Designing a minibinder for an M23 peptidase domain

The target is a peptidase M23 domain-containing protein from Planctomycetota, and the sequence here may be just one domain of it. The binder is a 75-residue miniprotein.

Target sequence: MKPEENTIPESTFKPFFTKHNNFHTYGFKEWVFYPGMLFQNMETWWTDNGLRPTPHEGVDLCFYRDNAGKVRRIDNGTKIPVMYTGNIVHTHDDFLGKSIYIKHNINDKIGNALHTIYGHTTPRNRHDTEKRVREGDIIAEVAAVPENSKVLPHIHITMAWIHKSLPCKKLNWDTIWTSQSVTICNPLEYIDSKLEVS

Starting binder: MKELSDEELIDIMFKMNGLDIKDYEDFELKLKEINEDGDERYRLIMKDKEDNEEVGLSLVRYTDGELASYIDYPR

Folding the sequences together gives this model.
């Protein structure tokens, strides 16, 4: 069931990301994207001429520009803030770490809820009562990659409207791509928001 | 649920993902977990012969008999 047209709120992801992570002397200015990091691109960014099995379901965060103009990369252990208030509803292993699925308190009128999915993570230690998260809370850290891997430590973020008829336990990268209950959105403007805190 | 051999699991993963097993080598299959609900989760790690890159296949076998499978890569 396709979602109605509605406005997704801006996220404080970027300011919380910069607040909670220690950067080199010159800090963090802006994300840098190669084409293969972007939503719906078919290329990989870690191999020459590499192709994805499906269009990219989200956006990858790896490279950034510091305030001195140099391009740098994030490392394993980089803290990942949640984009919106909600609940952790599912996790499973992925290639580099774990994928975390968060259902947000952002709903349309026909039963779709906004979800964000964070790939390649080491989740923080959790108690059963820690499923609730508030916008900006640190939910995980970027997972390490194998030594001499062509892929670098990075965050994958998918944003999707998911209808309440799809059980959370059935969420995985197959259902995200194939289910008629899932509508994938481009997360870029919400990850790279110009929102500031004072 | 019926026990499946490693060969049967690998065959299912390749068929569900539309891949040809002859294009891959160095297979390592692991049962990663049986969760609290009894769902089985498997991962196959292998190497693509064309570019020598690691790639995986994941399979979930739900207690209701449904299967899910997907290509497991750095994404």
């Amino acid at each position: 069931m396709k979602p109605e047209e509605n406005t997704i709120p801006e996220s404080t992801f970027k300011p919380f990301f910069t607040k909670h992570n220690n950067f080199h002397t010159y800090g963090f200015k802006e994300w840098v994207f190669y084409p293969g990091m972007l939503f719906q691109n078919m290329e990989t960014w870690w191999t020459d001429n590499g192709l994805r099995p499906t269009p990219h379901e989200g956006v990858d965060l790896c490279f950034y520009r510091d305030n001195a103009g140099k391009v740098r990369r994030i490392d394993n252990g980089t803290k990942i803030p949640v984009m919106y208030t909600g609940n952790i509803v599912h996790t499973h292993d992925d290639f580099l770490g774990k994928s975390i699925y968060i259902k947000h308190n952002i709903n349309d009128k026909i039963g779709n809820a906004l979800h964000t999915i964070y790939g390649h993570t080491t989740p923080r230690n959790r108690h059963d009562t820690e499923k609730r998260v508030r916008e900006g809370d640190i939910i995980a850290e970027v997972a390490a990659v194998p030594e001499n891997s062509k892929v670098l430590p990075h965050i994958h973020i998918t944003m999707a409207w998911i209808h309440k008829s799809l059980p959370c336990k059935k969420l995985n990268w197959d259902t995200i791509w194939t289910s008629q209950s899932v509508t994938i959105c481009n997360p870029l403007e919400y990850i790279d928001s110009k929102l500031e805190v004072s | 649920m019926k026990e499946l051999s490693d060969e049967e699991l690998i065959d299912i993963m390749f068929k569900m993902n539309g891949l040809d097993i002859k294009d891959y080598e160095d297979f390592e299959l692991k049962l990663k977990e049986i969760n609290e609900d009894g769902d089985e989760r498997y991962r196959l790690i292998m190497k693509d012969k064309e570019d020598n890159e690691e790639v995986g296949l994941s399979l979930v076998r739900y207690t209701d008999g449904e299967l899910a499978s997907y290509i497991d890569y750095p994404r």

The target's site is built largely from loops, with aromatic W46 and F95, nonpolar P53 and V151, and charged R52, E57, D94 and K150. Its strands supply D93 and histidines including H120 and H156, while its helical parts supply K169, K170, W173 and D174.

Every structure here, and every gain, loss or tie, is a computed estimate rather than a measurement. Each candidate carries mutations in the binder and is compared with the working design, meaning the best one so far.

1. Should I expect Y73L to leave binding to the target intact, or change it? Change it, for the worse, by prediction. In the binder's C-terminal loop, Y73 lies against target W46, R52 and P53 and hydrogen-bonds to R52. Leucine keeps only P53, probably because it has neither the broad ring nor the hydroxyl. Elsewhere, binder R75 shifts its packing from target E57 to H120, binder K32 loses its salt bridge to target D93, and binder D72 loses its hydrogen bond to the target F95 backbone. Tyrosine stays.

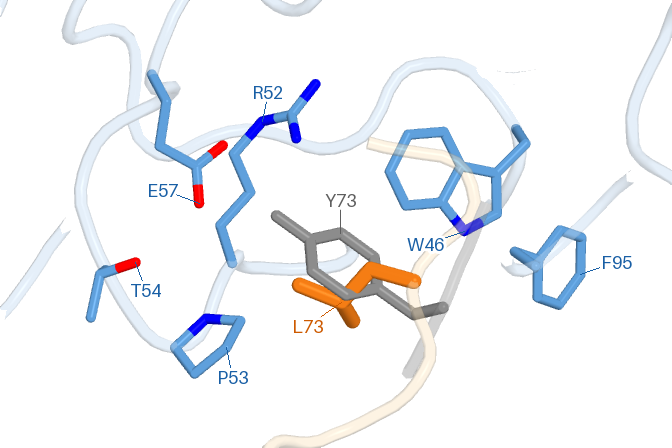
Y73L near target W46, R52 and P53, with the old side chain in gray, the new one in orange and target residues in blue, as in the other close-ups. The close-ups each come from a single predicted structure, whose polar contacts are dashed; the text counts only contacts that most of the models share.

2. Does P74R compromise predicted binding relative to the working design? Yes, severely. In the same loop, P74 nestles against target W46, F95 and V151, and its backbone hydrogen-bonds to target H120 and H154. With arginine, the binder cannot be placed reliably on the target. A long, charged side chain presumably suits this nonpolar spot poorly, and the loop also gives up proline's stiffness. The mutation is dropped.

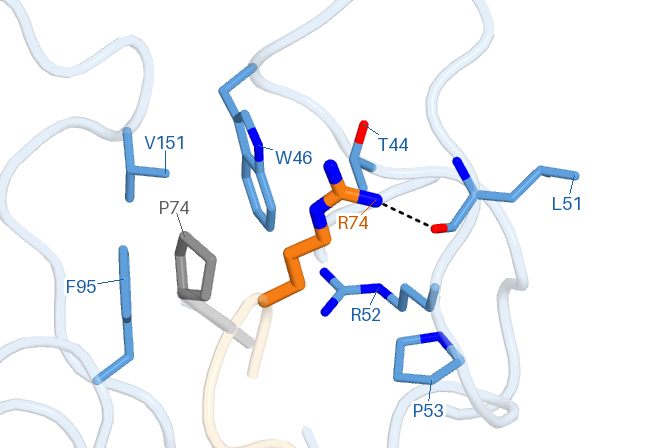
P74R with target W46, F95 and V151.

3. Say we engineer E66Y/R75I into the binder. Gain, loss, or no real change in predicted binding? A large loss. E66, on binder strand 4, forms a salt bridge with target K170. The terminal R75 forms another with target E57, rests on target H156 and W173, and hydrogen-bonds through its backbone to target R52 and H56. The candidate removes both charged side chains and has no dependable modelled position. Either mutation could be responsible, and neither is kept.

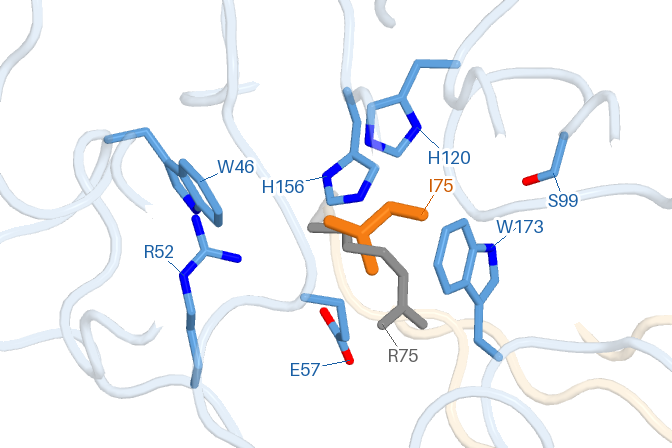
R75I with target E57, H156 and W173.

4. Should I expect K30Y to change binding? Yes, the prediction is a change for the better. Position 30, on binder strand 1, makes no lasting contact with the target as lysine or as tyrosine, so the contacts do not explain the gain. Tyrosine is generally comfortable in strands and might steady the fold. K30Y enters the working design.

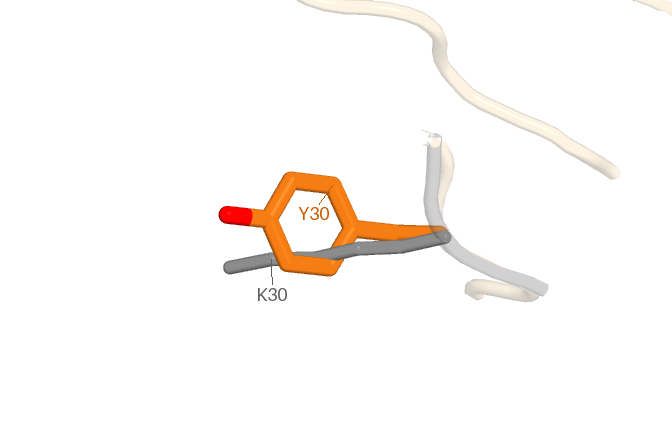
K30Y, with no target residue near enough to draw.

5. Does K32V/V60A compromise predicted binding? No, it is an improvement. On binder strand 1, K32 leans on target D93, which valine only grazes. Position 60, on strand 3, has no consistent target contact before or after. Elsewhere, the backbone of binder S69 gains a hydrogen bond to target D174, while binder D72 loses its bond to the target F95 backbone. The binder may be settling a little differently, but the credit cannot be divided between the mutations. Both are carried forward.

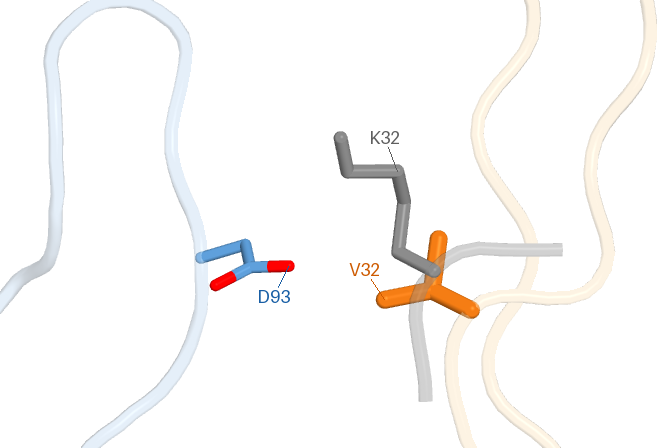
K32V beside target D93.

6. Say we introduce M16Q/I71K. Gain, loss, or no real change? A large predicted loss. M16, in binder helix 1, brushes target D174, and glutamine makes no regular contact. On strand 4, lysine still lies against target P53, as I71 does. Binder R41 trades its hydrogen bonds to target H90 and the K169 backbone for packing on H92, and the bond from binder S69 to target D174 disappears, although the binder R75 backbone gains one to target H156. Replacing greasy side chains with polar ones may unsettle the fold or the interface, with the share of each unknown. Both are set aside.

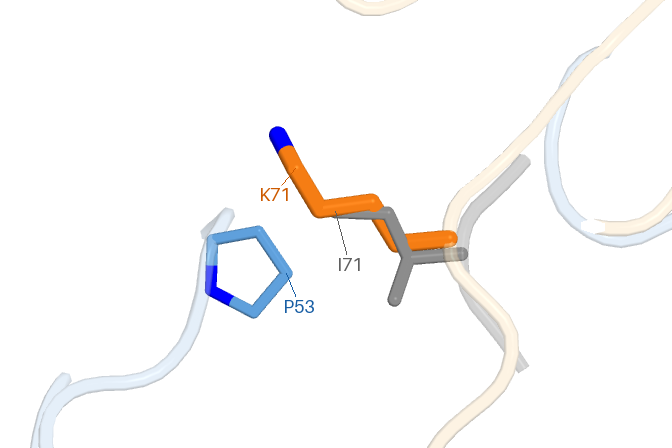
I71K beside target P53.

7. Should I expect Y70K to leave binding intact? No, it is predicted to be much worse. From binder strand 4, Y70 spreads across target N172, W173 and D174. Lysine might seem a match for that aspartate, yet no trustworthy arrangement of the complex emerges. A thin, flexible chain probably cannot replace the flat surface that tyrosine offers here. Y70 remains.

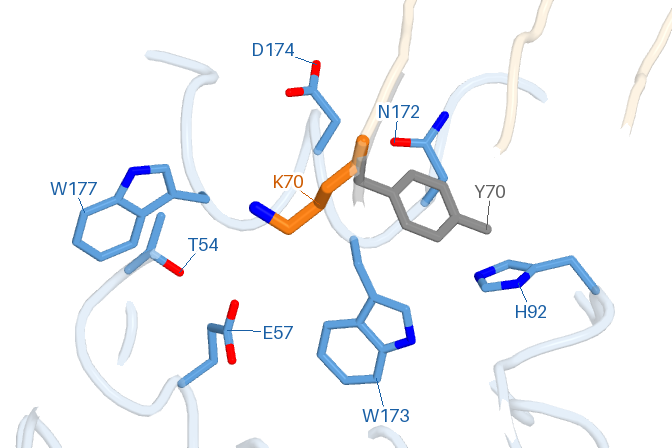
Y70K with target N172, W173 and D174.

8. Does D72Y compromise predicted binding? Yes, heavily. In the working design, loop residue D72 only skims target F95, whereas tyrosine covers target D93, D94 and F95. Binder R75 also gains contacts with target H120 and H156. However, binder R41 loses its hydrogen bond to target H90, and binder R43 loses its bond to the target D94 backbone. The bulky ring may disturb its surroundings, and the added packing evidently does not compensate. Aspartate stays.

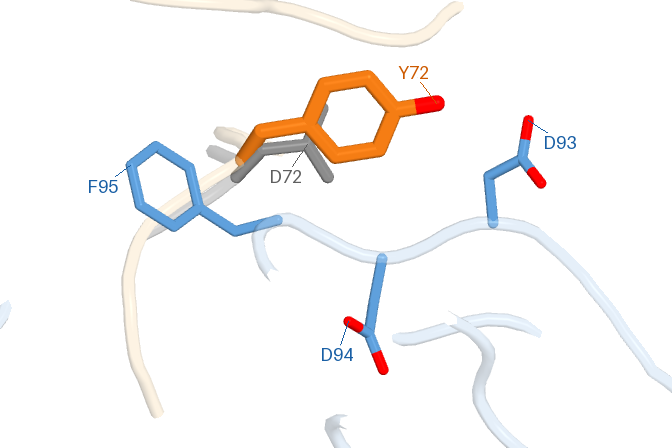
D72Y with target D93, D94 and F95.

9. Say we make P74D. Gain, loss, or no real change in predicted binding? A large loss. Proline's fit against target W46, F95 and V151, with its backbone bonds to target H120 and H154, gives way to a complex too uncertain to interpret. Both a long positive residue and a short negative one fare badly here, which suggests that proline's nonpolar ring and constrained backbone are what count. P74 is retained.

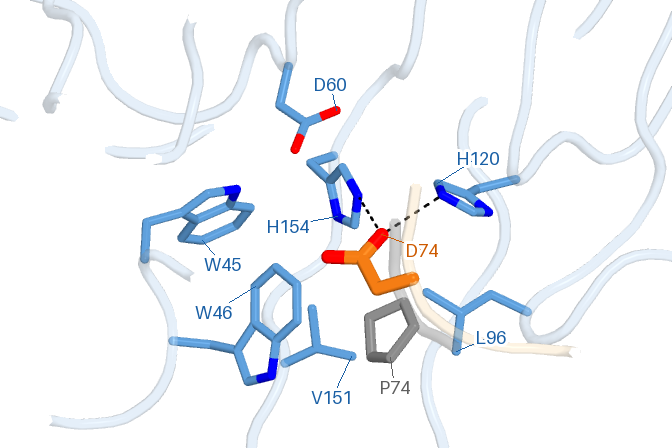
P74D with target W46, H120, V151 and H154.

10. Should I expect E53Q to leave binding intact, or change it? Leave it about intact, as predicted. On binder strand 3, E53 touches target K150 and forms a salt bridge with it. Glutamine, similar in shape but neutral, keeps the touch without the bridge. This charge pair appears to add little, perhaps because water competes for it. The working design keeps E53.

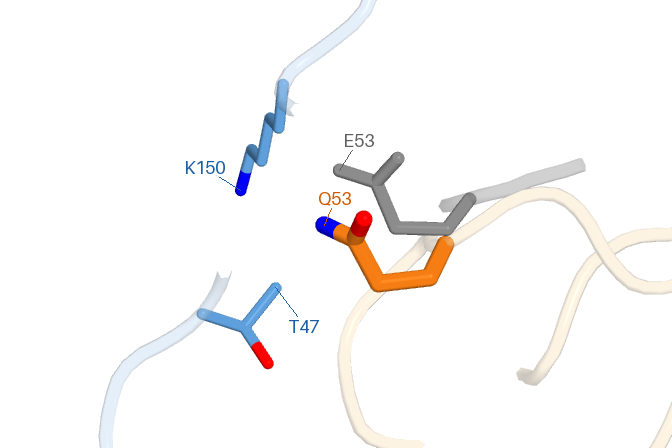
E53Q with target T47 and K150.

11. Does L67V compromise predicted binding? No, it roughly matches the working design. On binder strand 4, leucine and valine alike make only glancing contact with target D174, so shortening the side chain probably costs the interface little. With nothing gained, L67 stays.

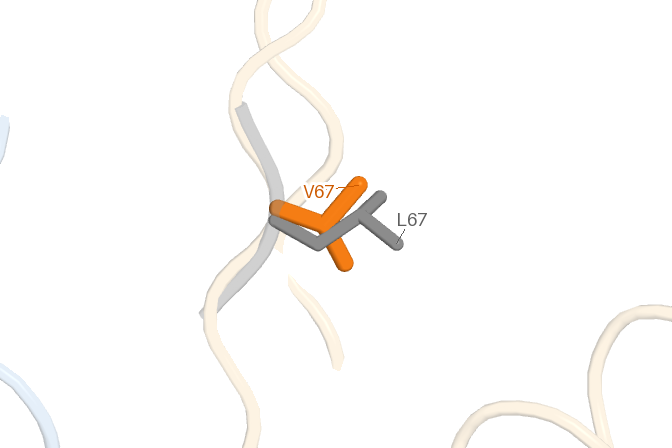
L67V, with no target residue close enough to appear.

12. Say we engineer in D39E. Gain, loss, or no real change? A large loss is predicted. D39, on binder strand 2, forms a salt bridge with target K169. Glutamate preserves that bridge and adds packing against the same lysine, so the contacts leave the drop unexplained. The shorter aspartate may better suit the binder's local shape. It is kept.

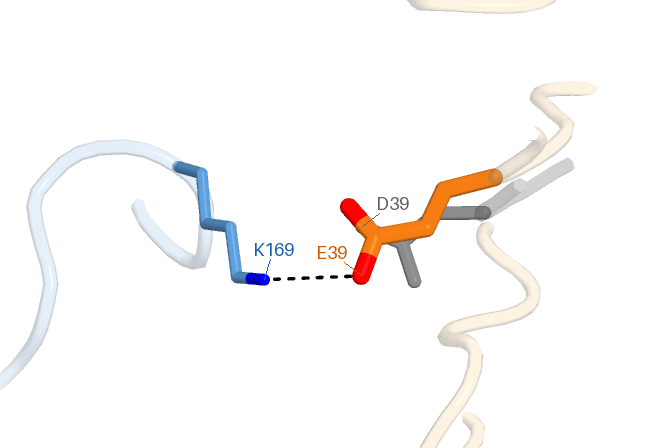
D39E beside target K169.

13. Should I expect S58R to change binding? Yes, for the better, in the prediction. S58, on binder strand 3, has no persistent target contact. Arginine reaches across to lie on target D93 and hydrogen-bond to the D94 backbone. Binder D72 regains its bond to the target F95 backbone, though it now sits near the like charge of target D94. Binder R41 and R43 lose their bonds to target H90 and D94, respectively. A long, positive hydrogen-bond donor plausibly suits this acidic patch, and S58R joins the working design.

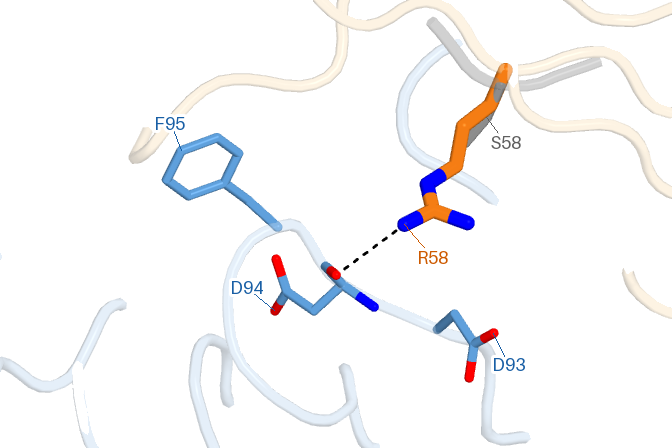
S58R with target D93, D94 and F95.

14. Does Y70F/R75P compromise predicted binding? Yes, sharply. Phenylalanine removes the hydroxyl from the ring that covers target N172, W173 and D174. Proline removes the charge that pairs with target E57, and it constrains a backbone that hydrogen-bonds to target R52, H56 and H156. The candidate has no reliable placement. Losing R75 is a plausible cause, but Y70F is not tested alone and cannot be cleared. Neither is adopted.

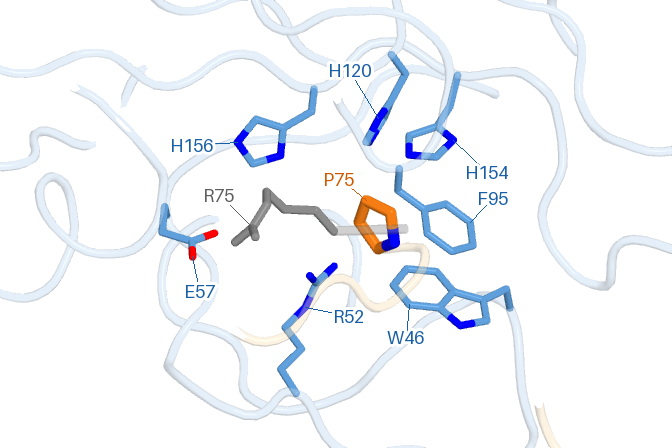
R75P laid onto the working design's pose, with target R52, E57 and H156.

15. Say we put in R58Y. Gain, loss, or no real change in predicted binding? A loss. Tyrosine gives up arginine's contacts with target D93 and D94 and rests on target N172 instead. Binder E53, E54 and Y73 gain packing on target K150, F95 and R52, respectively, and binder D72 moves clear of target D94's charge, but these do not make up the difference. Like serine, tyrosine misses the acidic patch, which suggests that engaging it is arginine's advantage. R58 stays.

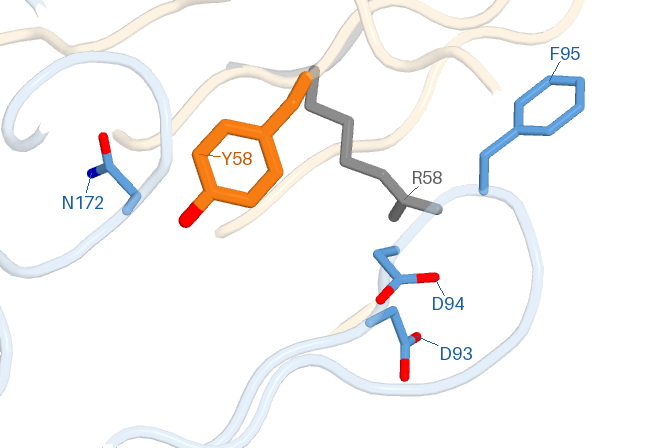
R58Y with target D93, D94 and N172.

The best design overall carries K30Y/K32V/S58R/V60A. Its predicted binding is far better than that of the starting binder, and its interface is modelled with confidence.

Final binder: MKELSDEELIDIMFKMNGLDIKDYEDFELYLVEINEDGDERYRLIMKDKEDNEEVGLRLARYTDGELASYIDYPR

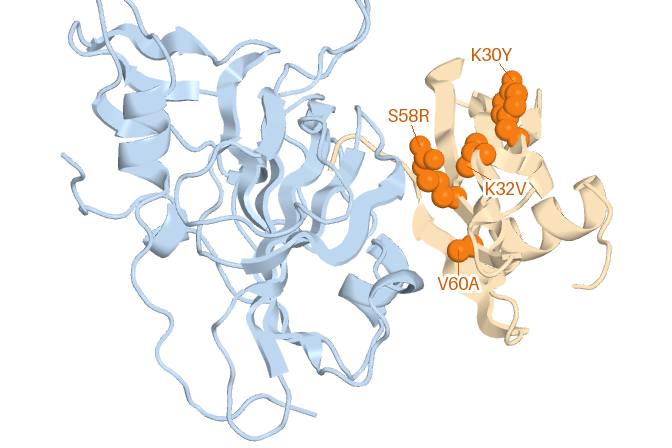
The whole final complex, with the target in pale blue, the binder in pale orange and side chains that differ from the start as orange spheres.

What does this target want from a binder? The predictions favor an interface centred on binder positions 70 to 75: tyrosine at 70 over target W173, a small aspartate at 72, tyrosine at 73 against target W46 and R52, and proline at 74 among target W46, F95 and V151. They also support keeping isoleucine at 71 on target P53 and arginine at 75 opposite target E57, although these are only ever changed alongside another mutation.

Around that core, the predictions favor arginine at binder position 58 for target D93 and D94, and aspartate rather than glutamate at 39 for target K169. Binder D64 and E66 pair with target K170 in the model, but their separate worth is untested. Positions 53 and 67 tolerate the conservative swaps tried, while Y30 and the V32/A60 pair help with little direct contact. The changes to avoid are a charge at 70 or 74, a bulky ring at 72 and leucine in place of the tyrosine at 73.